A binder to a face built largely from β-strands must cover exposed nonpolar side chains while accommodating the charged and polar groups between them. The site considered here, which mixes phenylalanine, valine and glycine with lysine, glutamine and histidine, belongs to an organic solvent tolerance-like N-terminal domain-containing protein from Pseudomonadota.

The target sequence is: MQSIAKRGFFFGLIGLCLFANAQSVCQKKSGEMICGPGEVDTMGASGVFKATETQFKKRLVVKGQAIMTNCRVNEMKVFGQALLSESYILGKTNIHGHLDAINTQFKKSVAVQSDQLRARGSSFTDLVISTTKASSLVELLDNTVVTGDIVFRGQPGTVLLSGGSRVTGKIINGKQQ

The starting 73-residue minibinder is: DEKADEIYYRLAMDGDEFAFVMKDASDVVENSKDYKEIKKGLRKIKKKYETSPYGDKIKDRVDEAIKFIDKNE

The predicted pose of the binder on its target:
Amino acid sequence: MQSIAKRGFFFGLIGLCLFANAQSVCQKKSGEMICGPGEVDTMGASGVFKATETQFKKRLVVKGQAIMTNCRVNEMKVFGQALLSESYILGKTNIHGHLDAINTQFKKSVAVQSDQLRARGSSFTDLVISTTKASSLVELLDNTVVTGDIVFRGQPGTVLLSGGSRVTGKIINGKQQ
Amino acid sequence: DEKADEIYYRLAMDGDEFAFVMKDASDVVENSKDYKEIKKGLRKIKKKYETSPYGDKIKDRVDEAIKFIDKNE
Repeated sequence: MQSIAKRGFFFGLIGLCLFANAQSVCQKKSGEMICGPGEVDTMGASGVFKATETQFKKRLVVKGQAIMTNCRVNEMKVFGQALLSESYILGKTNIHGHLDAINTQFKKSVAVQSDQLRARGSSFTDLVISTTKASSLVELLDNTVVTGDIVFRGQPGTVLLSGGSRVTGKIINGKQQ
Repeated sequence: DEKADEIYYRLAMDGDEFAFVMKDASDVVENSKDYKEIKKGLRKIKKKYETSPYGDKIKDRVDEAIKFIDKNE
């Protein structure tokens, strides 16, 4: 049985593997990187990066625009724009540019170097905002929760809360409106 | 590399149009051996987009990145 199952099973497994083709979870198409469904440990991309139903088990770095839906990410760094929906970021997040989050959970600290951040239906622990511009705006909408502190480094900031959103910790070097 | 990140930070902007600039910048930084080659590549990026609707914004960001390089080379 073991040898027969091994032969037939290898053919079936090989066929399934060839059909699933563990083909690159991420593929380059027309100057964009498109991932998912599936999982990968580490990914780096530049330009437009799109992912759906993908797990990045260690680290994701995007230089450009990241558009992600229903993803799980350990550590994430984006130079440009991050548009996240229905996702879970388990490690640290560092965004140099714009962060827009919808129904997304950040389990570790989030650092954003920008004058704006928008989140809807999302959750954060500690949030650190820094900018070279005169001020920053953090918009927390639709039951967004920050369980830690919001810290504005350098220039002062404003936190806009609506739709039942709340900050459990302190707002440092900033004001709630 | 922390220096590369500082270059990317100065180039990073909102908007779909800048994703192509960031791709070109990543190629320049990763394929260049020193700051002189990076500056040369960044100037080519400035020229590549000079007639685009976004050319002035790209020029400004490239110039800021080159200024950072000049201060740190």

All structures, and the consequences of every edit, are computed rather than measured. The binder initially meets the target through helix 1, helix 2 and the loop between them. Each variant is made from the current lead, at first the starting design, and compared with it.

The first edit, Asp16→Ser, alters a helix 2 residue that grazes target Gln65 and Gln81. Under this variant, interaction with the target is predicted to be essentially unaffected, and the lead stands. Serine grazes the same glutamines, suggesting that the charge contributes little here.

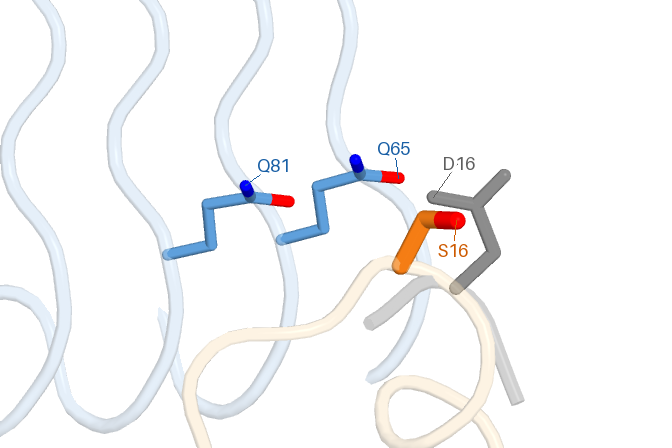
Asp16→Ser beside target Gln65 and Gln81, with the old side chain gray, the new one orange and target residues blue. Throughout, dashed lines are the polar contacts of just the one model drawn; the text follows the consensus of the predictions, so the two can differ.

Lys23→Gln replaces a helix 2 lysine that rests against target Ser46 and Gly47, near the like charge of target Lys28. The binder is expected to bind about as well, and the edit is set aside. Glutamine keeps the packing, and removing the repulsion apparently gains little.

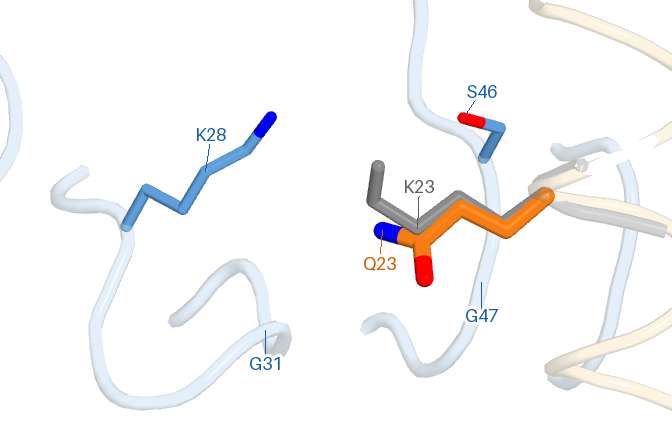
Lys23→Gln with target Lys28, Gly31, Ser46 and Gly47.

The next variant combines Asp5→Leu, Asp14→Asn, Gly15→Pro and Asp16→Glu. Asp5, in helix 1, forms a salt bridge with target Lys77 and lies against target Phe79. In the loop, Asp14 hydrogen-bonds to the target's His98 backbone and Gln116, while Gly15, like Asp16, brushes target Gln81. Carrying these edits, the binder forms a weaker predicted interaction than the current lead, which is retained. No reliable pose emerges, so the lost salt bridge and a stiffened loop are only candidate causes.

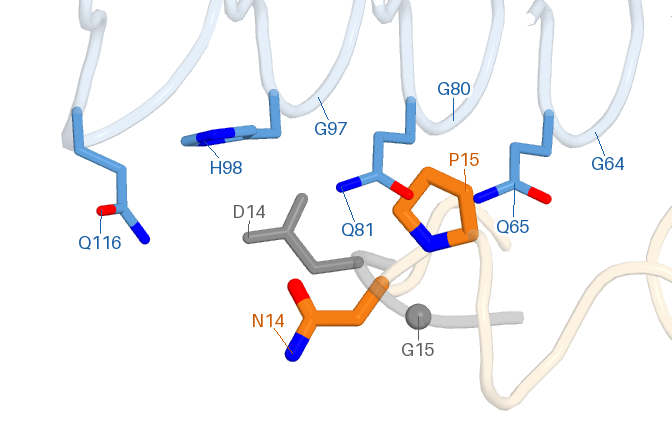
Asp14→Asn and Gly15→Pro laid onto the earlier pose, near target Gln65, Gln81, His98 and Gln116.

Asp14→Pro is then paired with Lys23→Gln, changing the loop residue bonded to target His98 and Gln116 and the lysine near target Lys28. Predicted affinity improves, and this variant becomes the current lead. The pose shifts: Pro14 sits against target Gln81 and His98, and Gln23 hydrogen-bonds to the backbone of target Gly31. Since Lys23→Gln alone is neutral, proline probably makes the difference, alone or with the glutamine, perhaps by preorganising the loop.

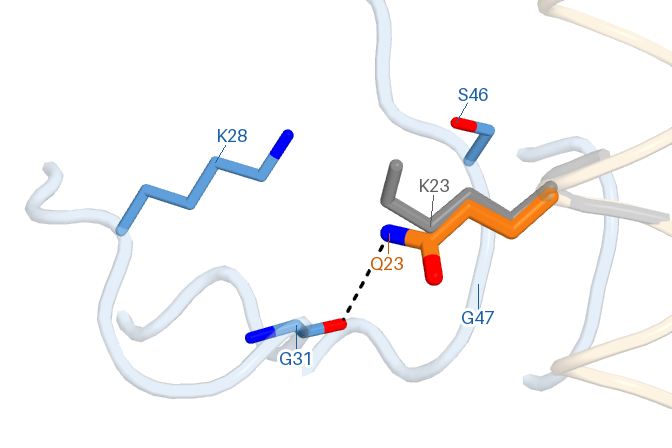
Lys23→Gln in the paired variant, with target Lys28, Gly31, Ser46 and Gly47.

Tyr8→Gln removes a helix 1 ring lying against target Lys63 and Phe79. In predicted binding, the variant falls far below the current lead and is discarded. It cannot be placed with confidence, plausibly because a flexible amide cannot replace a broad aromatic surface.

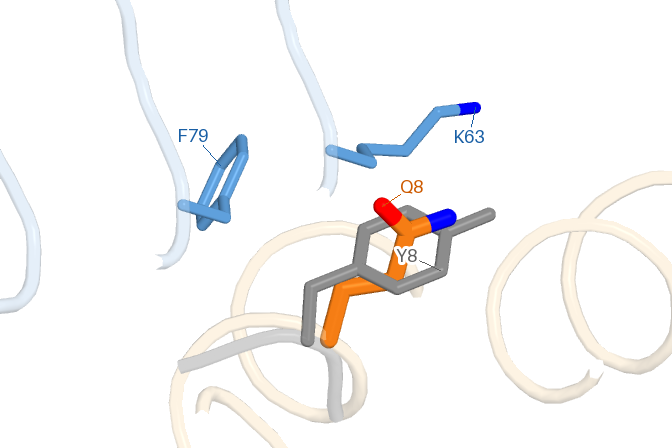
Tyr8→Gln laid onto the earlier pose, with target Lys63 and Phe79.

Ala12→Gly deletes a loop methyl group that touches target Phe79. In models of the complex, this variant binds far less favourably, and alanine stays. No dependable pose is found. Glycine may both leave a gap over the ring and loosen the loop.

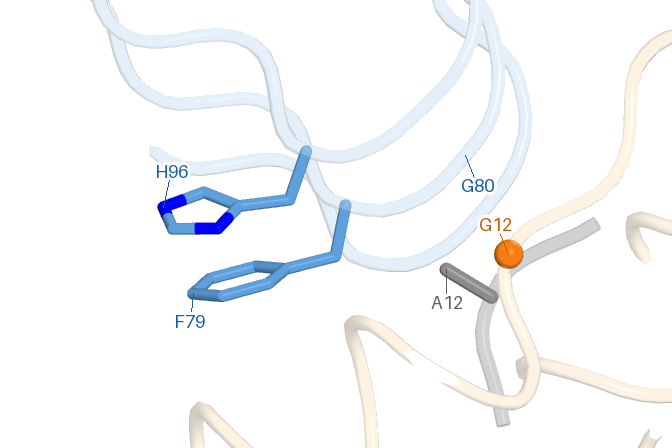
Ala12→Gly with target Phe79, Gly80 and His96.

Tyr8→Phe, Tyr9→Thr, Ala19→Met and Glu64→Asp are introduced together. Beside Tyr8 in helix 1, Tyr9 contacts target His96 and Gln113. Ala19 in helix 2 meets target Gly47, Val48 and Gly64, and Glu64 in helix 4 pairs with target Lys133. Under this variant, interaction is predicted to be strongly disfavoured, and none of the edits is kept. The pose is uncertain. Methionine may be too large to fit against the target's glycines, but its effect cannot be separated from the others.

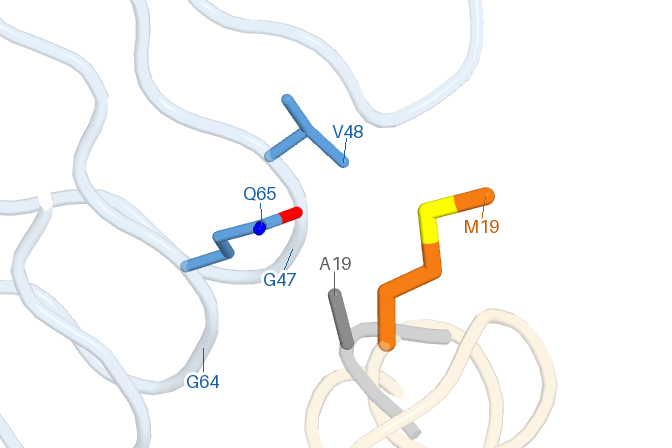
Ala19→Met with target Gly47, Val48, Gly64 and Gln65.

Asp5→Pro replaces the aspartate that pairs with target Lys77 and touches target Phe79. The edit is expected to make binding much worse and is rejected. With no reliable pose to inspect, the likely costs are the lost charge pair and a distortion of helix 1 by proline.

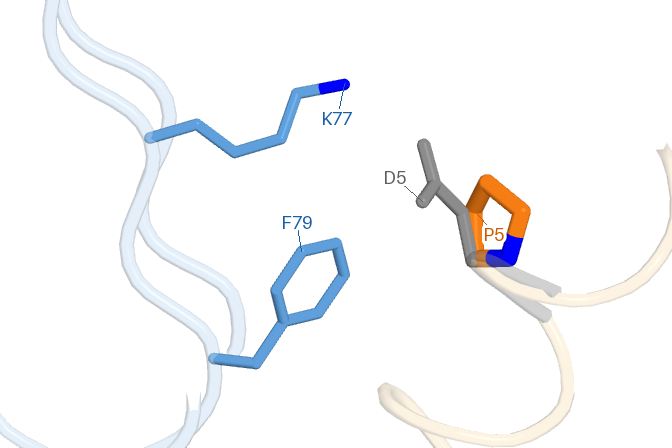
Asp5→Pro laid onto the earlier pose, with target Lys77 and Phe79.

Phe20→Tyr adds a hydroxyl to a helix 2 residue with no persistent target contact. Carrying it, the binder forms a stronger modelled interaction and becomes the current lead. Tyrosine makes no lasting contact either, and binder Arg61 now approaches the like charge of target Lys133. The contacts do not explain the gain.

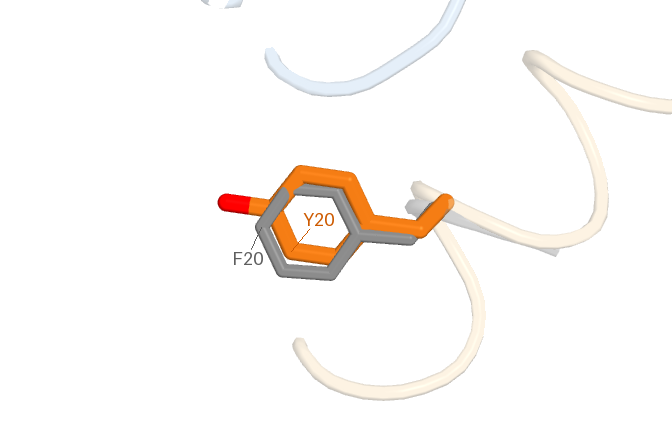
Phe20→Tyr, with no target residue near enough to draw.

Asp60→Glu lengthens a helix 4 side chain that does not consistently reach the target. Predicted affinity is practically unaltered, so aspartate remains. Glutamate just reaches target Lys133, presumably too loosely for the opposite charges to matter.

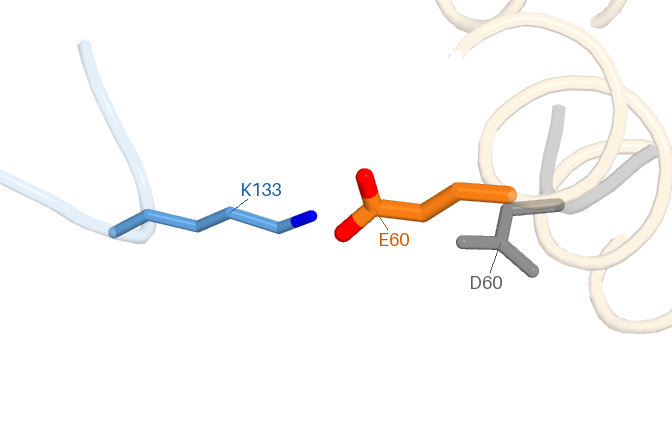
Asp60→Glu with target Lys133.

Tyr8→Leu puts an aliphatic side chain in place of the ring against target Lys63 and Phe79. The variant greatly underperforms the current lead in computed binding and is dropped. Its placement is unresolved, suggesting that hydrophobicity without the ring's shape and reach is insufficient.

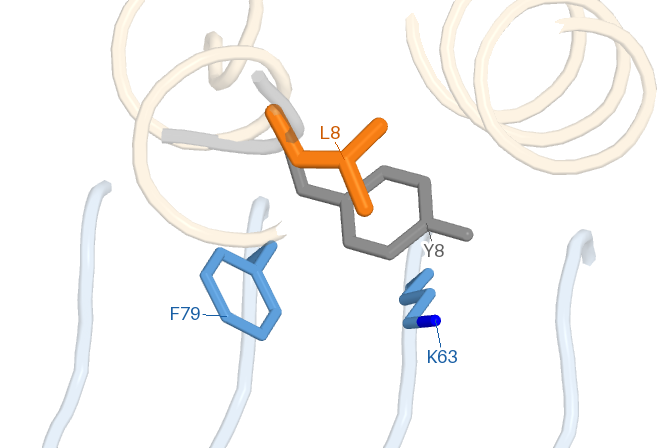
Tyr8→Leu with target Lys63 and Phe79.

Tyr8→Phe, now alone, removes only the hydroxyl from that same contact. In the modelled complex, the variant binds less favourably, and tyrosine is kept. Phenylalanine still meets target Lys63 and Phe79, but binder Ser26 loses its hydrogen bond and packing with that lysine. The ring seems to supply much of what is needed, while the hydroxyl may help organise the polar groups nearby.

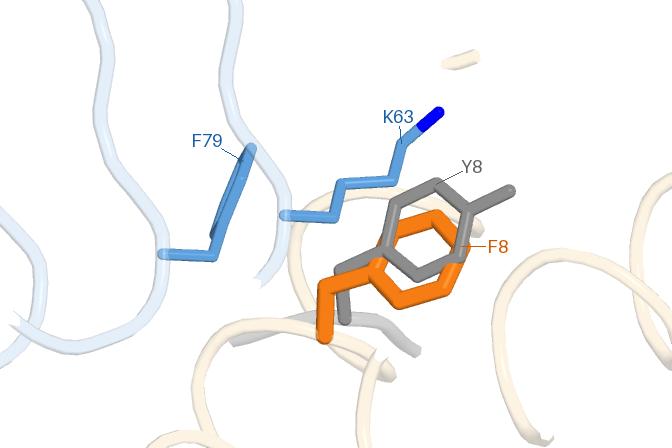
Tyr8→Phe with target Lys63 and Phe79.

Tyr9→Ala truncates the neighbouring tyrosine, which leans on target His96 and Gln113. Under this variant, interaction is predicted to be favoured, and the edit is carried forward. Alanine fits against target Phe79 and His96, and binder Arg61 is no longer close to target Lys133. A small side chain may let helix 1 seat better on the strands.

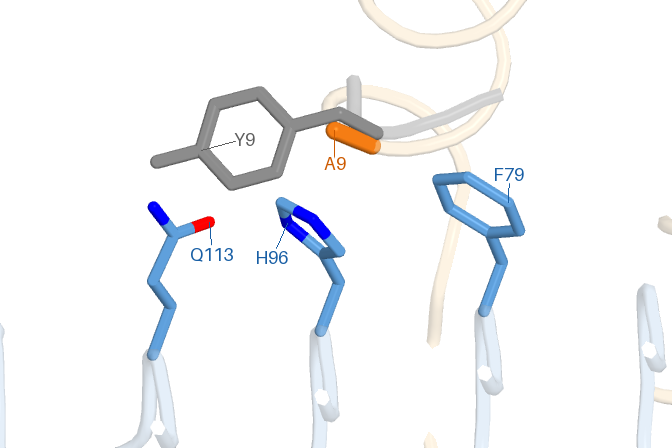
Tyr9→Ala with target Phe79, His96 and Gln113.

Lys3→Phe changes a helix 1 residue with no stable partner on the target. The binder is expected to bind much as before, and the lead is unchanged. Phenylalanine finds no partner either, consistent with a position outside the interface.

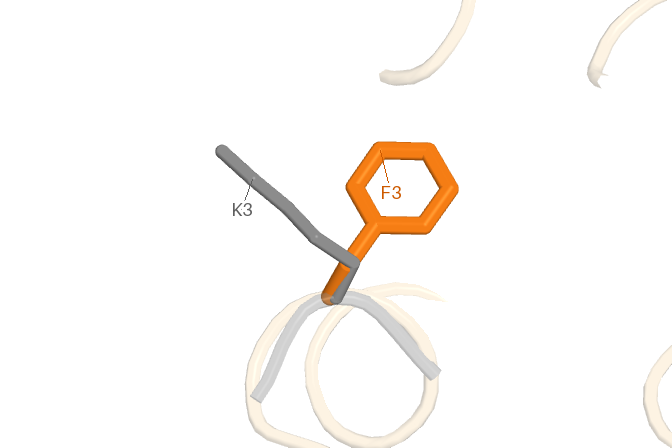
Lys3→Phe, with no target residue near enough to draw.

Tyr8→Glu and Glu30→Ser together replace the ring and the helix 2 glutamate that forms a salt bridge with target Lys63. Carrying both, the binder forms a far weaker predicted interaction, and neither is adopted. Glu8 takes over the salt bridge and still touches target Phe79, while Ser30 scarcely reaches the lysine. Binder Gln23 gains a hydrogen bond to target Ser46, but Ser26 loses its bond to the lysine and Ala19 leaves target Gly47 and Gly64. A relocated charge pair apparently cannot replace the original arrangement, although either edit could be responsible.

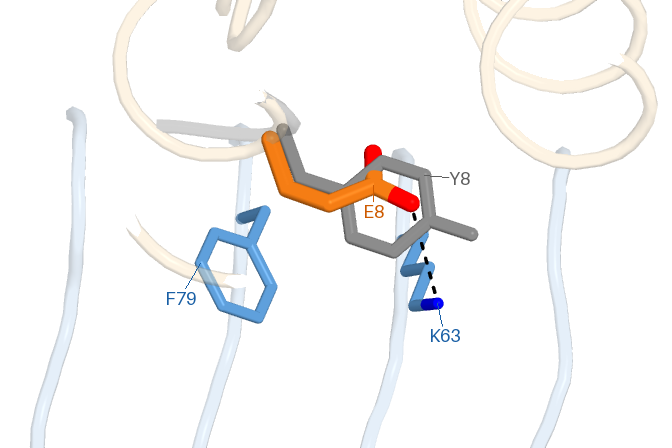
Tyr8→Glu with target Lys63 and Phe79.

Another variant combines Lys3→Phe, Asp16→Ser, Glu17→Pro in helix 2 and Lys46→Glu in helix 3. Of these binder residues, only Asp16 steadily engages the target, by now through a hydrogen bond to its Gln65. The variant outperforms the current lead in predicted binding and replaces it. Ser16 only grazes target Gln65 and the other new residues make no lasting contact, yet binder Ala19 and Tyr20 gain packing against target Val48. Binder Arg61 also returns near target Lys133. Proline early in helix 2 might adjust how the helix sits, but no edit is isolated here, and the first two were neutral alone in earlier leads.

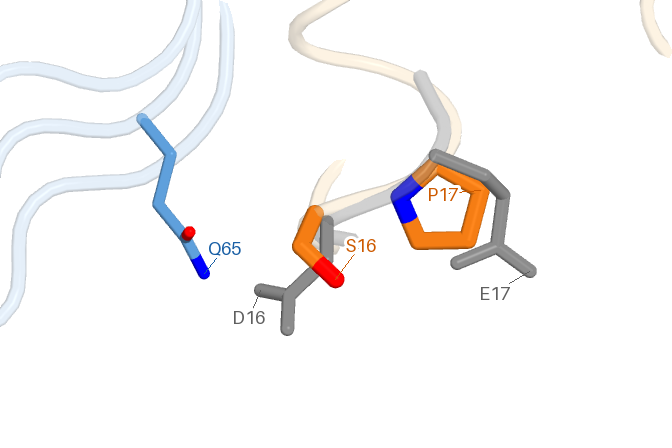
Asp16→Ser and Glu17→Pro with target Gln65.

This variant is the best overall and is predicted to bind far better than the starting design. It carries Lys3→Phe, Tyr9→Ala, Asp14→Pro, Asp16→Ser, Glu17→Pro, Phe20→Tyr, Lys23→Gln and Lys46→Glu, and its interface is modelled with confidence.

Its sequence is: DEFADEIYARLAMPGSPFAYVMQDASDVVENSKDYKEIKKGLRKIEKKYETSPYGDKIKDRVDEAIKFIDKNE

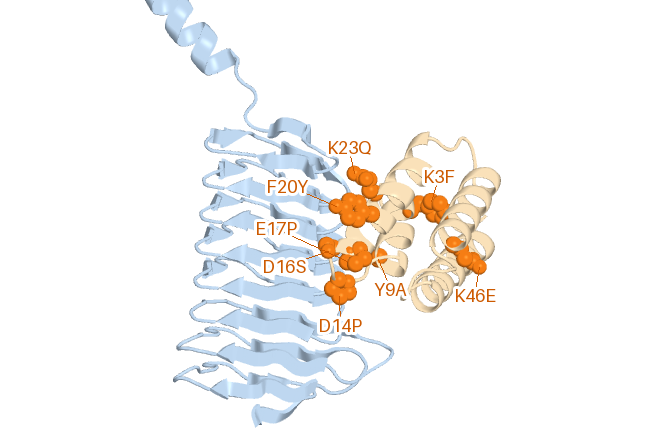
The final complex, with the target pale blue, the binder pale orange and side chains that differ from the start as orange spheres.

Taken together, the predictions favour a binder that surrounds target Phe79 with a tyrosine at position 8 and alanines at 9 and 12. Acidic side chains meet the target's lysines: binder Asp5 pairs with Lys77, Glu30 with Lys63 and Glu64 with Lys133, while binder Ser26 adds a hydrogen bond to target Lys63. In the preferred loop, Pro14 lies against target Gln81 and His98, and the Gly15 backbone bonds to that glutamine. Along helix 2, Ala19, Met22 and Gln23 cover the region around target Gly47 and Gly64, with Tyr20 against target Val48, though several of these positions are never varied alone.

The predictions disfavour replacing binder Tyr8, above all with a nonaromatic residue, as well as glycine at 12 and proline in place of Asp5. Size has to suit the position: the models prefer a large ring at 8 but a methyl group immediately beside it at 9.